Mutating a minibinder against a hemerythrin-like protein

The target is a hemerythrin-like domain-containing protein from Rhodobacterales.

Target sequence: MSRHRDPFGPELALGTRTGLPDALRVLVESYPREGWQGHENFGELVRFWMDRHLMFRKITQALHDDALAVQAGDLDPRSHGNRLVRYGGMLVNELHNHHQIEDHHYFPQLIGLVPEIDRAFDLLETDHEAIDPMLHTLAGEMNAVLREGGSVGQLDEALLRFETLLDRHLTDEEEVVVPVILKSGFVG

Starting binder: SGFLFHLLHDKFMSPESAVSIFEFILEDDGDYDPEEVEEFIKKVAKAHGDPEFYKALRKVYEEVKSR

Every structure and every change in binding below is computed, not measured.

1. The binder's loop residue Lys11 only grazes target His105, Tyr106 and Gly188. Does Lys11 to Pro strengthen or weaken the complex? Prediction: It strengthens it greatly, and this design becomes the incumbent, the best so far. Pro11 rests against target Phe48, and binder Leu7 gains contact with target Asp51 and Arg52. Proline may stiffen the loop in a shape that fits.

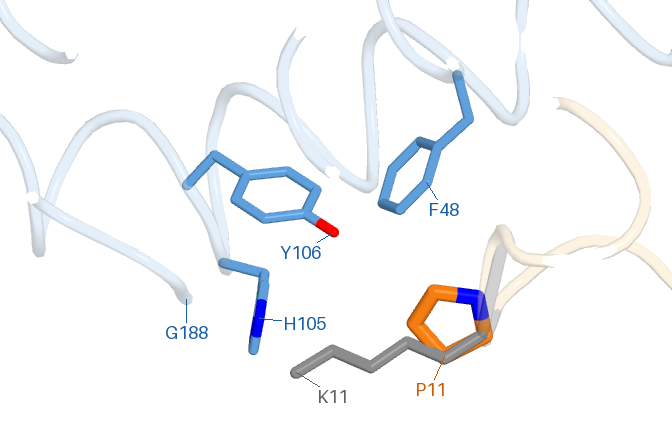
Lys11 to Pro, with the old side chain gray, the new one orange, and target Phe48, His105, Tyr106 and Gly188 blue. In every panel, a dashed line is a polar contact in that particular model; the text follows the consensus of the predictions, so the two can differ.

2. Binder Leu4 touches target Asp51, Leu54 and Met55; Asp10 touches target Phe48 and salt-bridges Arg52; Glu27 salt-bridges target Arg83 and Arg86 and hydrogen-bonds to Tyr87. What do Leu4 to Ser, Asp10 to Glu and Glu27 to Asp do to binding? Prediction: Nothing notable; the incumbent stays. Ser4 leaves the interface, Glu10 adds packing against target Arg52, and Asp27 loses both salt bridges. Gains and losses may cancel.

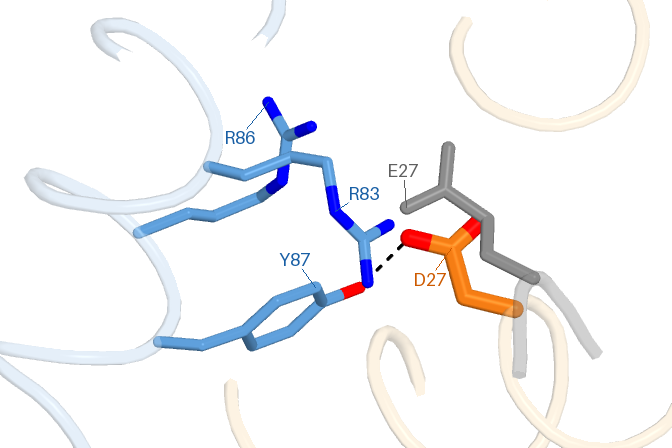
Glu27 to Asp, with target Arg83, Arg86 and Tyr87.

3. Binder Asp10 and Glu27 pair with target arginines, while Lys42 makes no lasting contact. Would Asp10 to Glu, Glu27 to Asp and Lys42 to Glu compromise the binder's hold? Prediction: Yes, they likely would. Neither Glu10 nor Asp27 forms a salt bridge here, which may explain the decline.

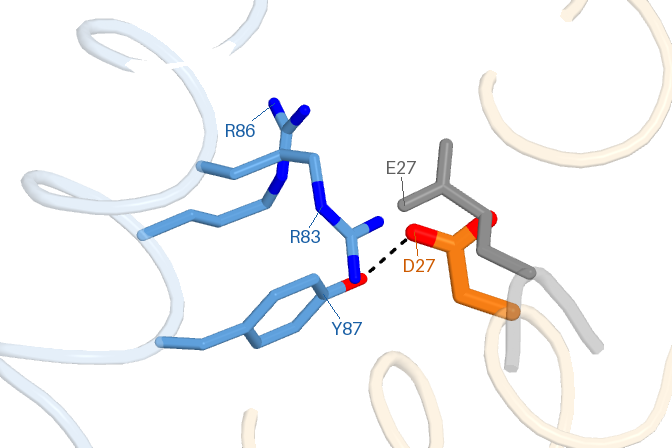
Glu27 to Asp, beside target Arg83, Arg86 and Tyr87.

4. Binder Leu4 lies against target Leu54 and Met55, Asp10 pairs with target Arg52, and Met13 brushes that arginine. Do Leu4 to Lys, Asp10 to Phe and Met13 to Tyr strengthen or weaken the complex? Prediction: They weaken it greatly. The binder cannot be placed reliably, so losing the acid beside Arg52 is only one possible cause.

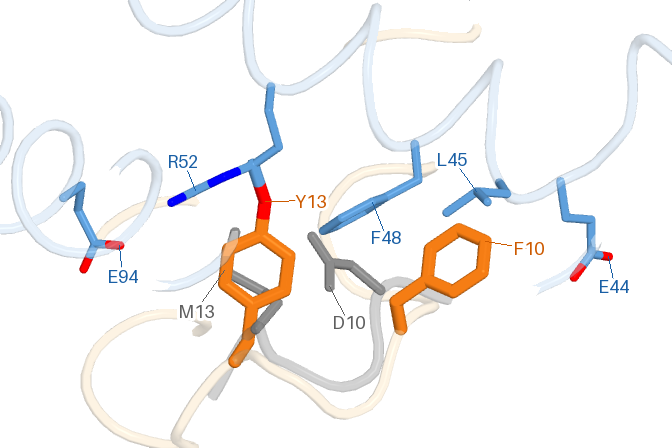
Met13 to Tyr and Asp10 to Phe, with target Phe48, Arg52 and Glu94.

5. Binder His6 hydrogen-bonds to target Glu44 and contacts Arg47, Phe48 and Asp51; His9 touches target Glu44; Ser20 grazes target Met90. What do His6 to Lys, His9 to Lys and Ser20 to Gln do to binding? Prediction: They weaken it sharply. Lys6 salt-bridges target Asp51, Lys9 skims target Phe48, and Gln20 meets target Met90. Flexible lysines may be poor substitutes for the packed histidine rings.

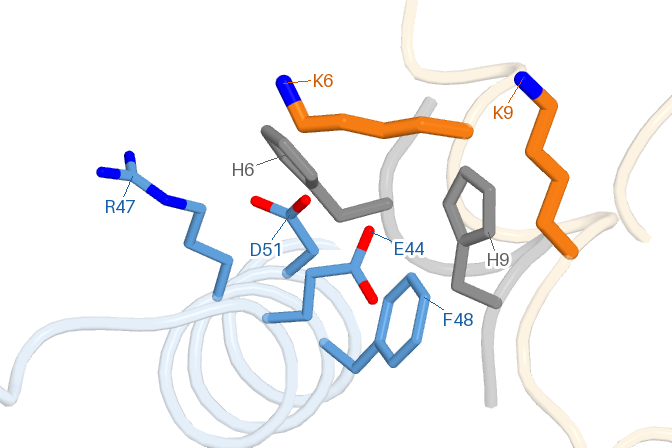
His6 to Lys and His9 to Lys, with target Glu44, Arg47, Phe48 and Asp51.

6. Binder Phe12 nestles against target Ile101, His105 and Tyr106, while Leu4 and Asp10 contact the target helix bearing Arg52. Would Leu4 to Val, Asp10 to Glu and Phe12 to Val compromise the hold? Prediction: Yes, probably severely. No trustworthy bound arrangement emerges, so contacts cannot show which mutation is responsible.

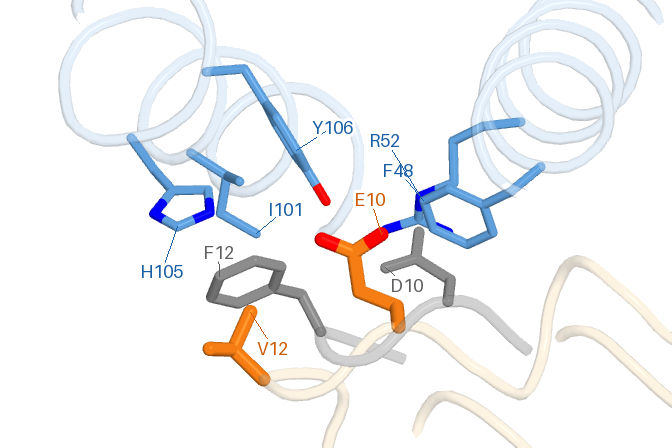
Phe12 to Val and Asp10 to Glu, with target Phe48, Arg52, Ile101, His105 and Tyr106.

7. Glu27, on the binder's second helix, engages target Arg83, Arg86 and Tyr87. Does Glu27 to Arg strengthen or weaken the complex? Prediction: It weakens it greatly. The binder's placement is uncertain, but a positive charge facing two arginines plausibly turns attraction into repulsion.

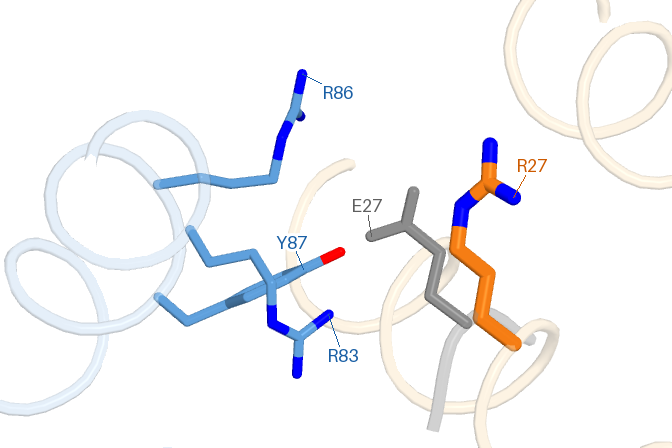
Glu27 to Arg, with target Arg83, Arg86 and Tyr87.

8. Binder Asp10 and Glu23 salt-bridge target Arg52 and Arg86 respectively, and Met13 grazes target Arg52. What do Asp10 to Thr, Met13 to Gln and Glu23 to Trp do to binding? Prediction: They weaken it sharply. Thr10 disengages, Gln13 makes only glancing contact, and Trp23 leans on target Arg86. Losing both salt bridges is a likely cause.

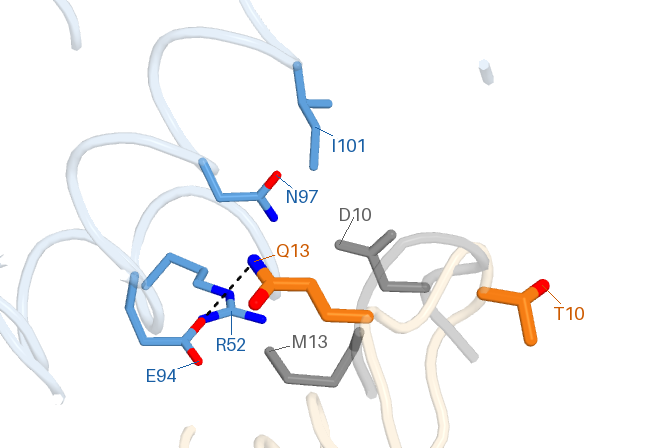
Asp10 to Thr and Met13 to Gln, with target Arg52, Glu94, Asn97 and Ile101, the old binder overlaid on the new pose.

9. Glu23, on the binder's second helix, pairs with target Arg86. Would Glu23 to Gln compromise the hold? Prediction: Yes, probably severely. Gln23 still touches Arg86 without a salt bridge, and binder Leu7 loses its packing. Since glutamine is nearly glutamate's size, the charge seems to be what matters.

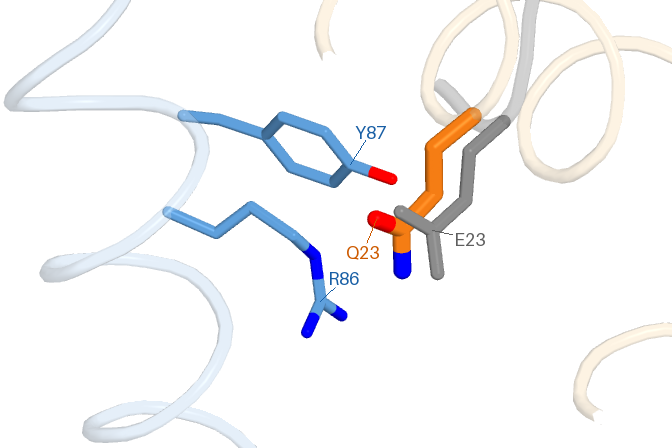
Glu23 to Gln, with target Arg86 and Tyr87.

10. Leu4, in the binder's opening loop, sits against target Asp51, Leu54 and Met55. Does Leu4 to His strengthen or weaken the complex? Prediction: It weakens it greatly. His4 hydrogen-bonds to Asp51 but leaves the two nonpolar residues; binder His6 loses its bond to target Glu44, and Pro11 its contact with target Phe48. Since design 2 tolerates serine here, the bulky polar ring may be unsettling its neighbours.

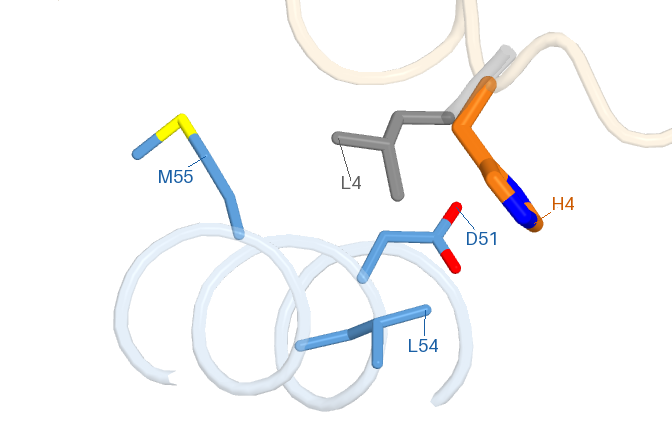
Leu4 to His, with target Asp51, Leu54 and Met55.

11. Binder Ser1 has no stable contact, His9 touches target Glu44, and Glu27 engages target Arg83, Arg86 and Tyr87. What do Ser1 to Ala, His9 to Met and Glu27 to Leu do to binding? Prediction: They weaken it. Ala1 stays free, Met9 meets target Phe48, and Leu27 only skims target Tyr87. The missing acid probably contributes.

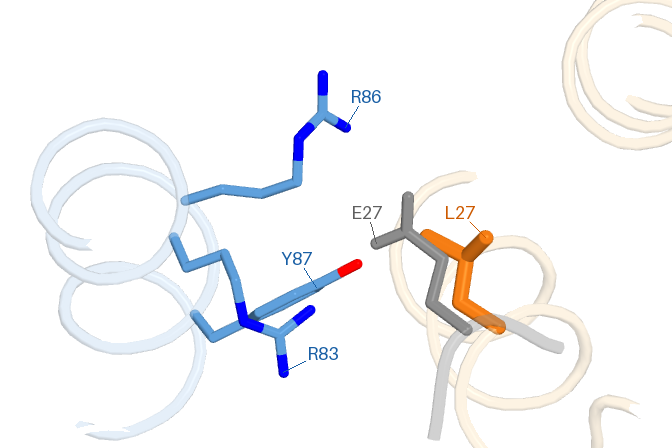
Glu27 to Leu, with target Arg83, Arg86 and Tyr87.

12. Binder Glu23 salt-bridges target Arg86. Would Glu23 to Tyr compromise the hold? Prediction: Yes, it likely would. Tyr23 lies against Arg86, but an aromatic ring apparently cannot fully replace the charge pair.

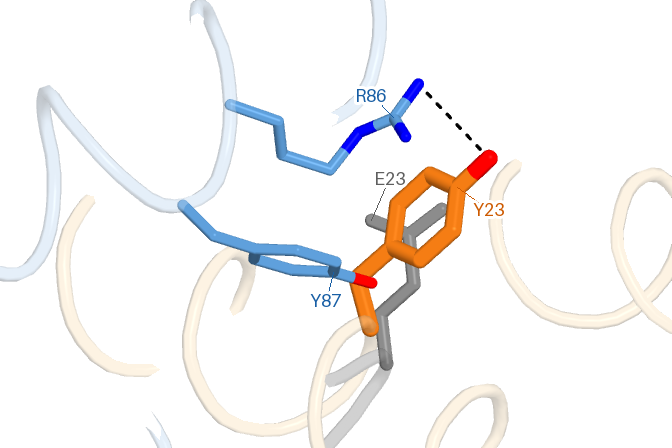
Glu23 to Tyr, with target Arg86 and Tyr87.

13. Binder Leu4 touches target Asp51, Leu54 and Met55; Asp10 contacts target Phe48 and Arg52; Phe40, on the binder's third helix, has no lasting target contact. Do Leu4 to Ser, Asp10 to Glu and Phe40 to Glu strengthen or weaken the complex? Prediction: They strengthen it, and all three join Pro11 in the new incumbent. Glu10 keeps the salt bridge and adds packing against Arg52, while binder Leu7 reaches target Met55 and His9 reaches target Phe48. The longer acid may help; Ser4 and Glu40 have no steady contacts to explain any part they play.

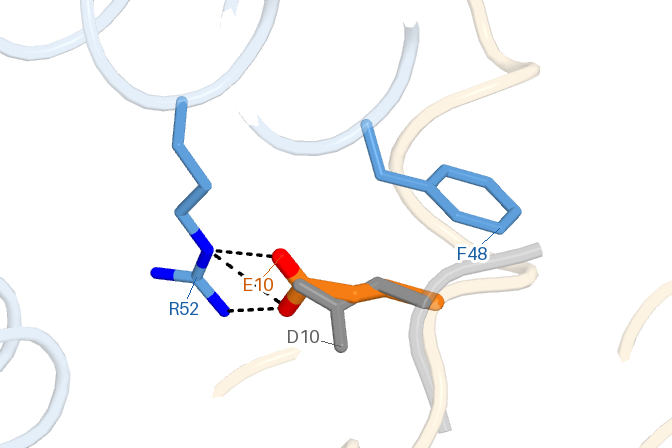
Asp10 to Glu, with target Phe48 and Arg52.

14. Binder Glu10 contacts target Phe48 and Arg52; Phe12 touches target Ile101, His105 and Tyr106; Ser20 meets target Met90. What do Glu10 to Asp, Phe12 to Ser and Ser20 to Gln do to binding? Prediction: Binding holds steady, and the incumbent stays. Asp10 keeps the salt bridge and Gln20 still meets Met90, but Ser12 gives up the ring's packing. The contacts do not explain why this costs so little.

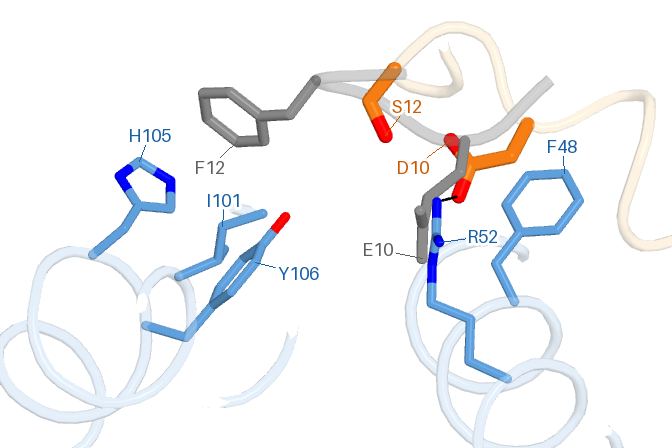
Glu10 to Asp and Phe12 to Ser, with target Phe48, Arg52, Ile101, His105 and Tyr106.

15. Binder Pro11 touches target Phe48, Ser17 hydrogen-bonds to target Glu94, and Phe24 sits among target Lys58, Ile59, Tyr87 and Met90. Would Pro11 to Leu, Ser17 to Asn and Phe24 to Met compromise the hold? Prediction: Yes, probably severely. With no dependable pose, a looser loop and lost aromatic packing remain guesses at the cause.

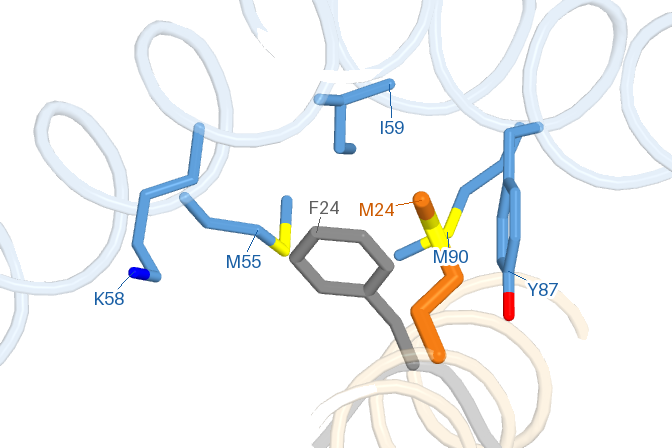
Phe24 to Met, overlaid on the earlier design's pose, with target Met55, Lys58, Ile59, Tyr87 and Met90.

16. Binder Glu10 lies against target Phe48 and Arg52, salt-bridging the latter. Does Glu10 to Asp alone strengthen or weaken the complex? Prediction: It weakens it. Asp10 retains the salt bridge but not the packing against Arg52, suggesting that glutamate's extra methylene is useful in this setting.

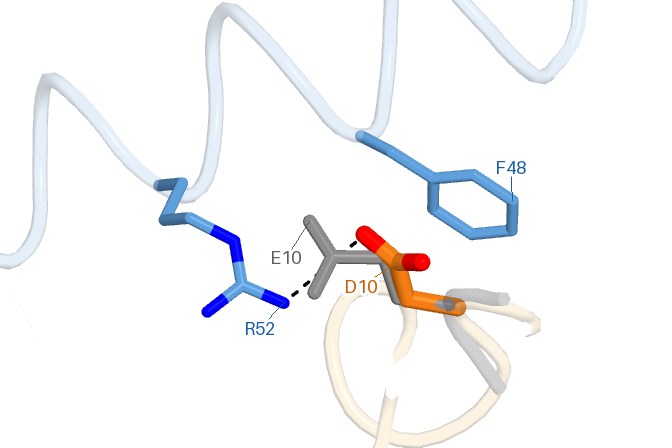
Glu10 to Asp, with target Phe48 and Arg52.

The best overall is design 13, predicted to bind far better than the start. It carries Leu4 to Ser, Asp10 to Glu, Lys11 to Pro and Phe40 to Glu.

Final binder: SGFSFHLLHEPFMSPESAVSIFEFILEDDGDYDPEEVEEEIKKVAKAHGDPEFYKALRKVYEEVKSR

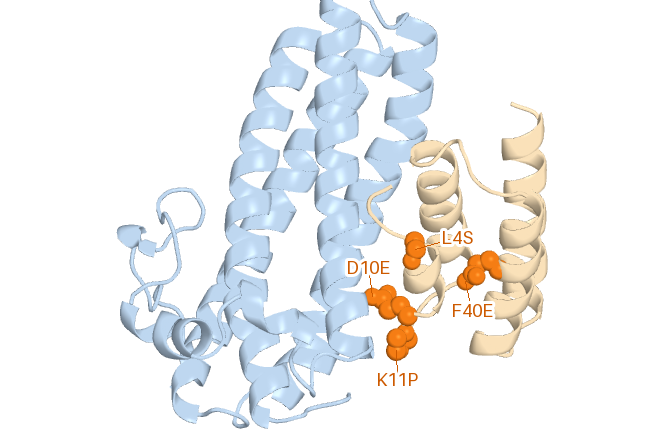
The final complex, with the target pale blue, the binder pale orange, and side chains that differ from the start as orange spheres.

The predictions favor a binder that meets the target's arginines with glutamates: Glu10 for Arg52, and Glu23 and Glu27 for Arg86, with Glu27 also bonding to target Tyr87. They also favor proline at binder position 11, against target Phe48.

The modelled interface further rests on binder His6 and His9 near target Phe48, and on the binder's nonpolar Phe3, Leu7, Ile21 and Phe24 around target Met55 and Met90. Binder Ser17 and Asp28 supply polar links to target Glu94 and Lys58. None of these supporting positions is tested alone. The binder's Leu4 and Phe12 can each give way to serine, at least alongside other mutations.

The predictions disfavor histidine at binder position 4, shortening Glu10, neutralizing Glu23 and reversing the charge of Glu27.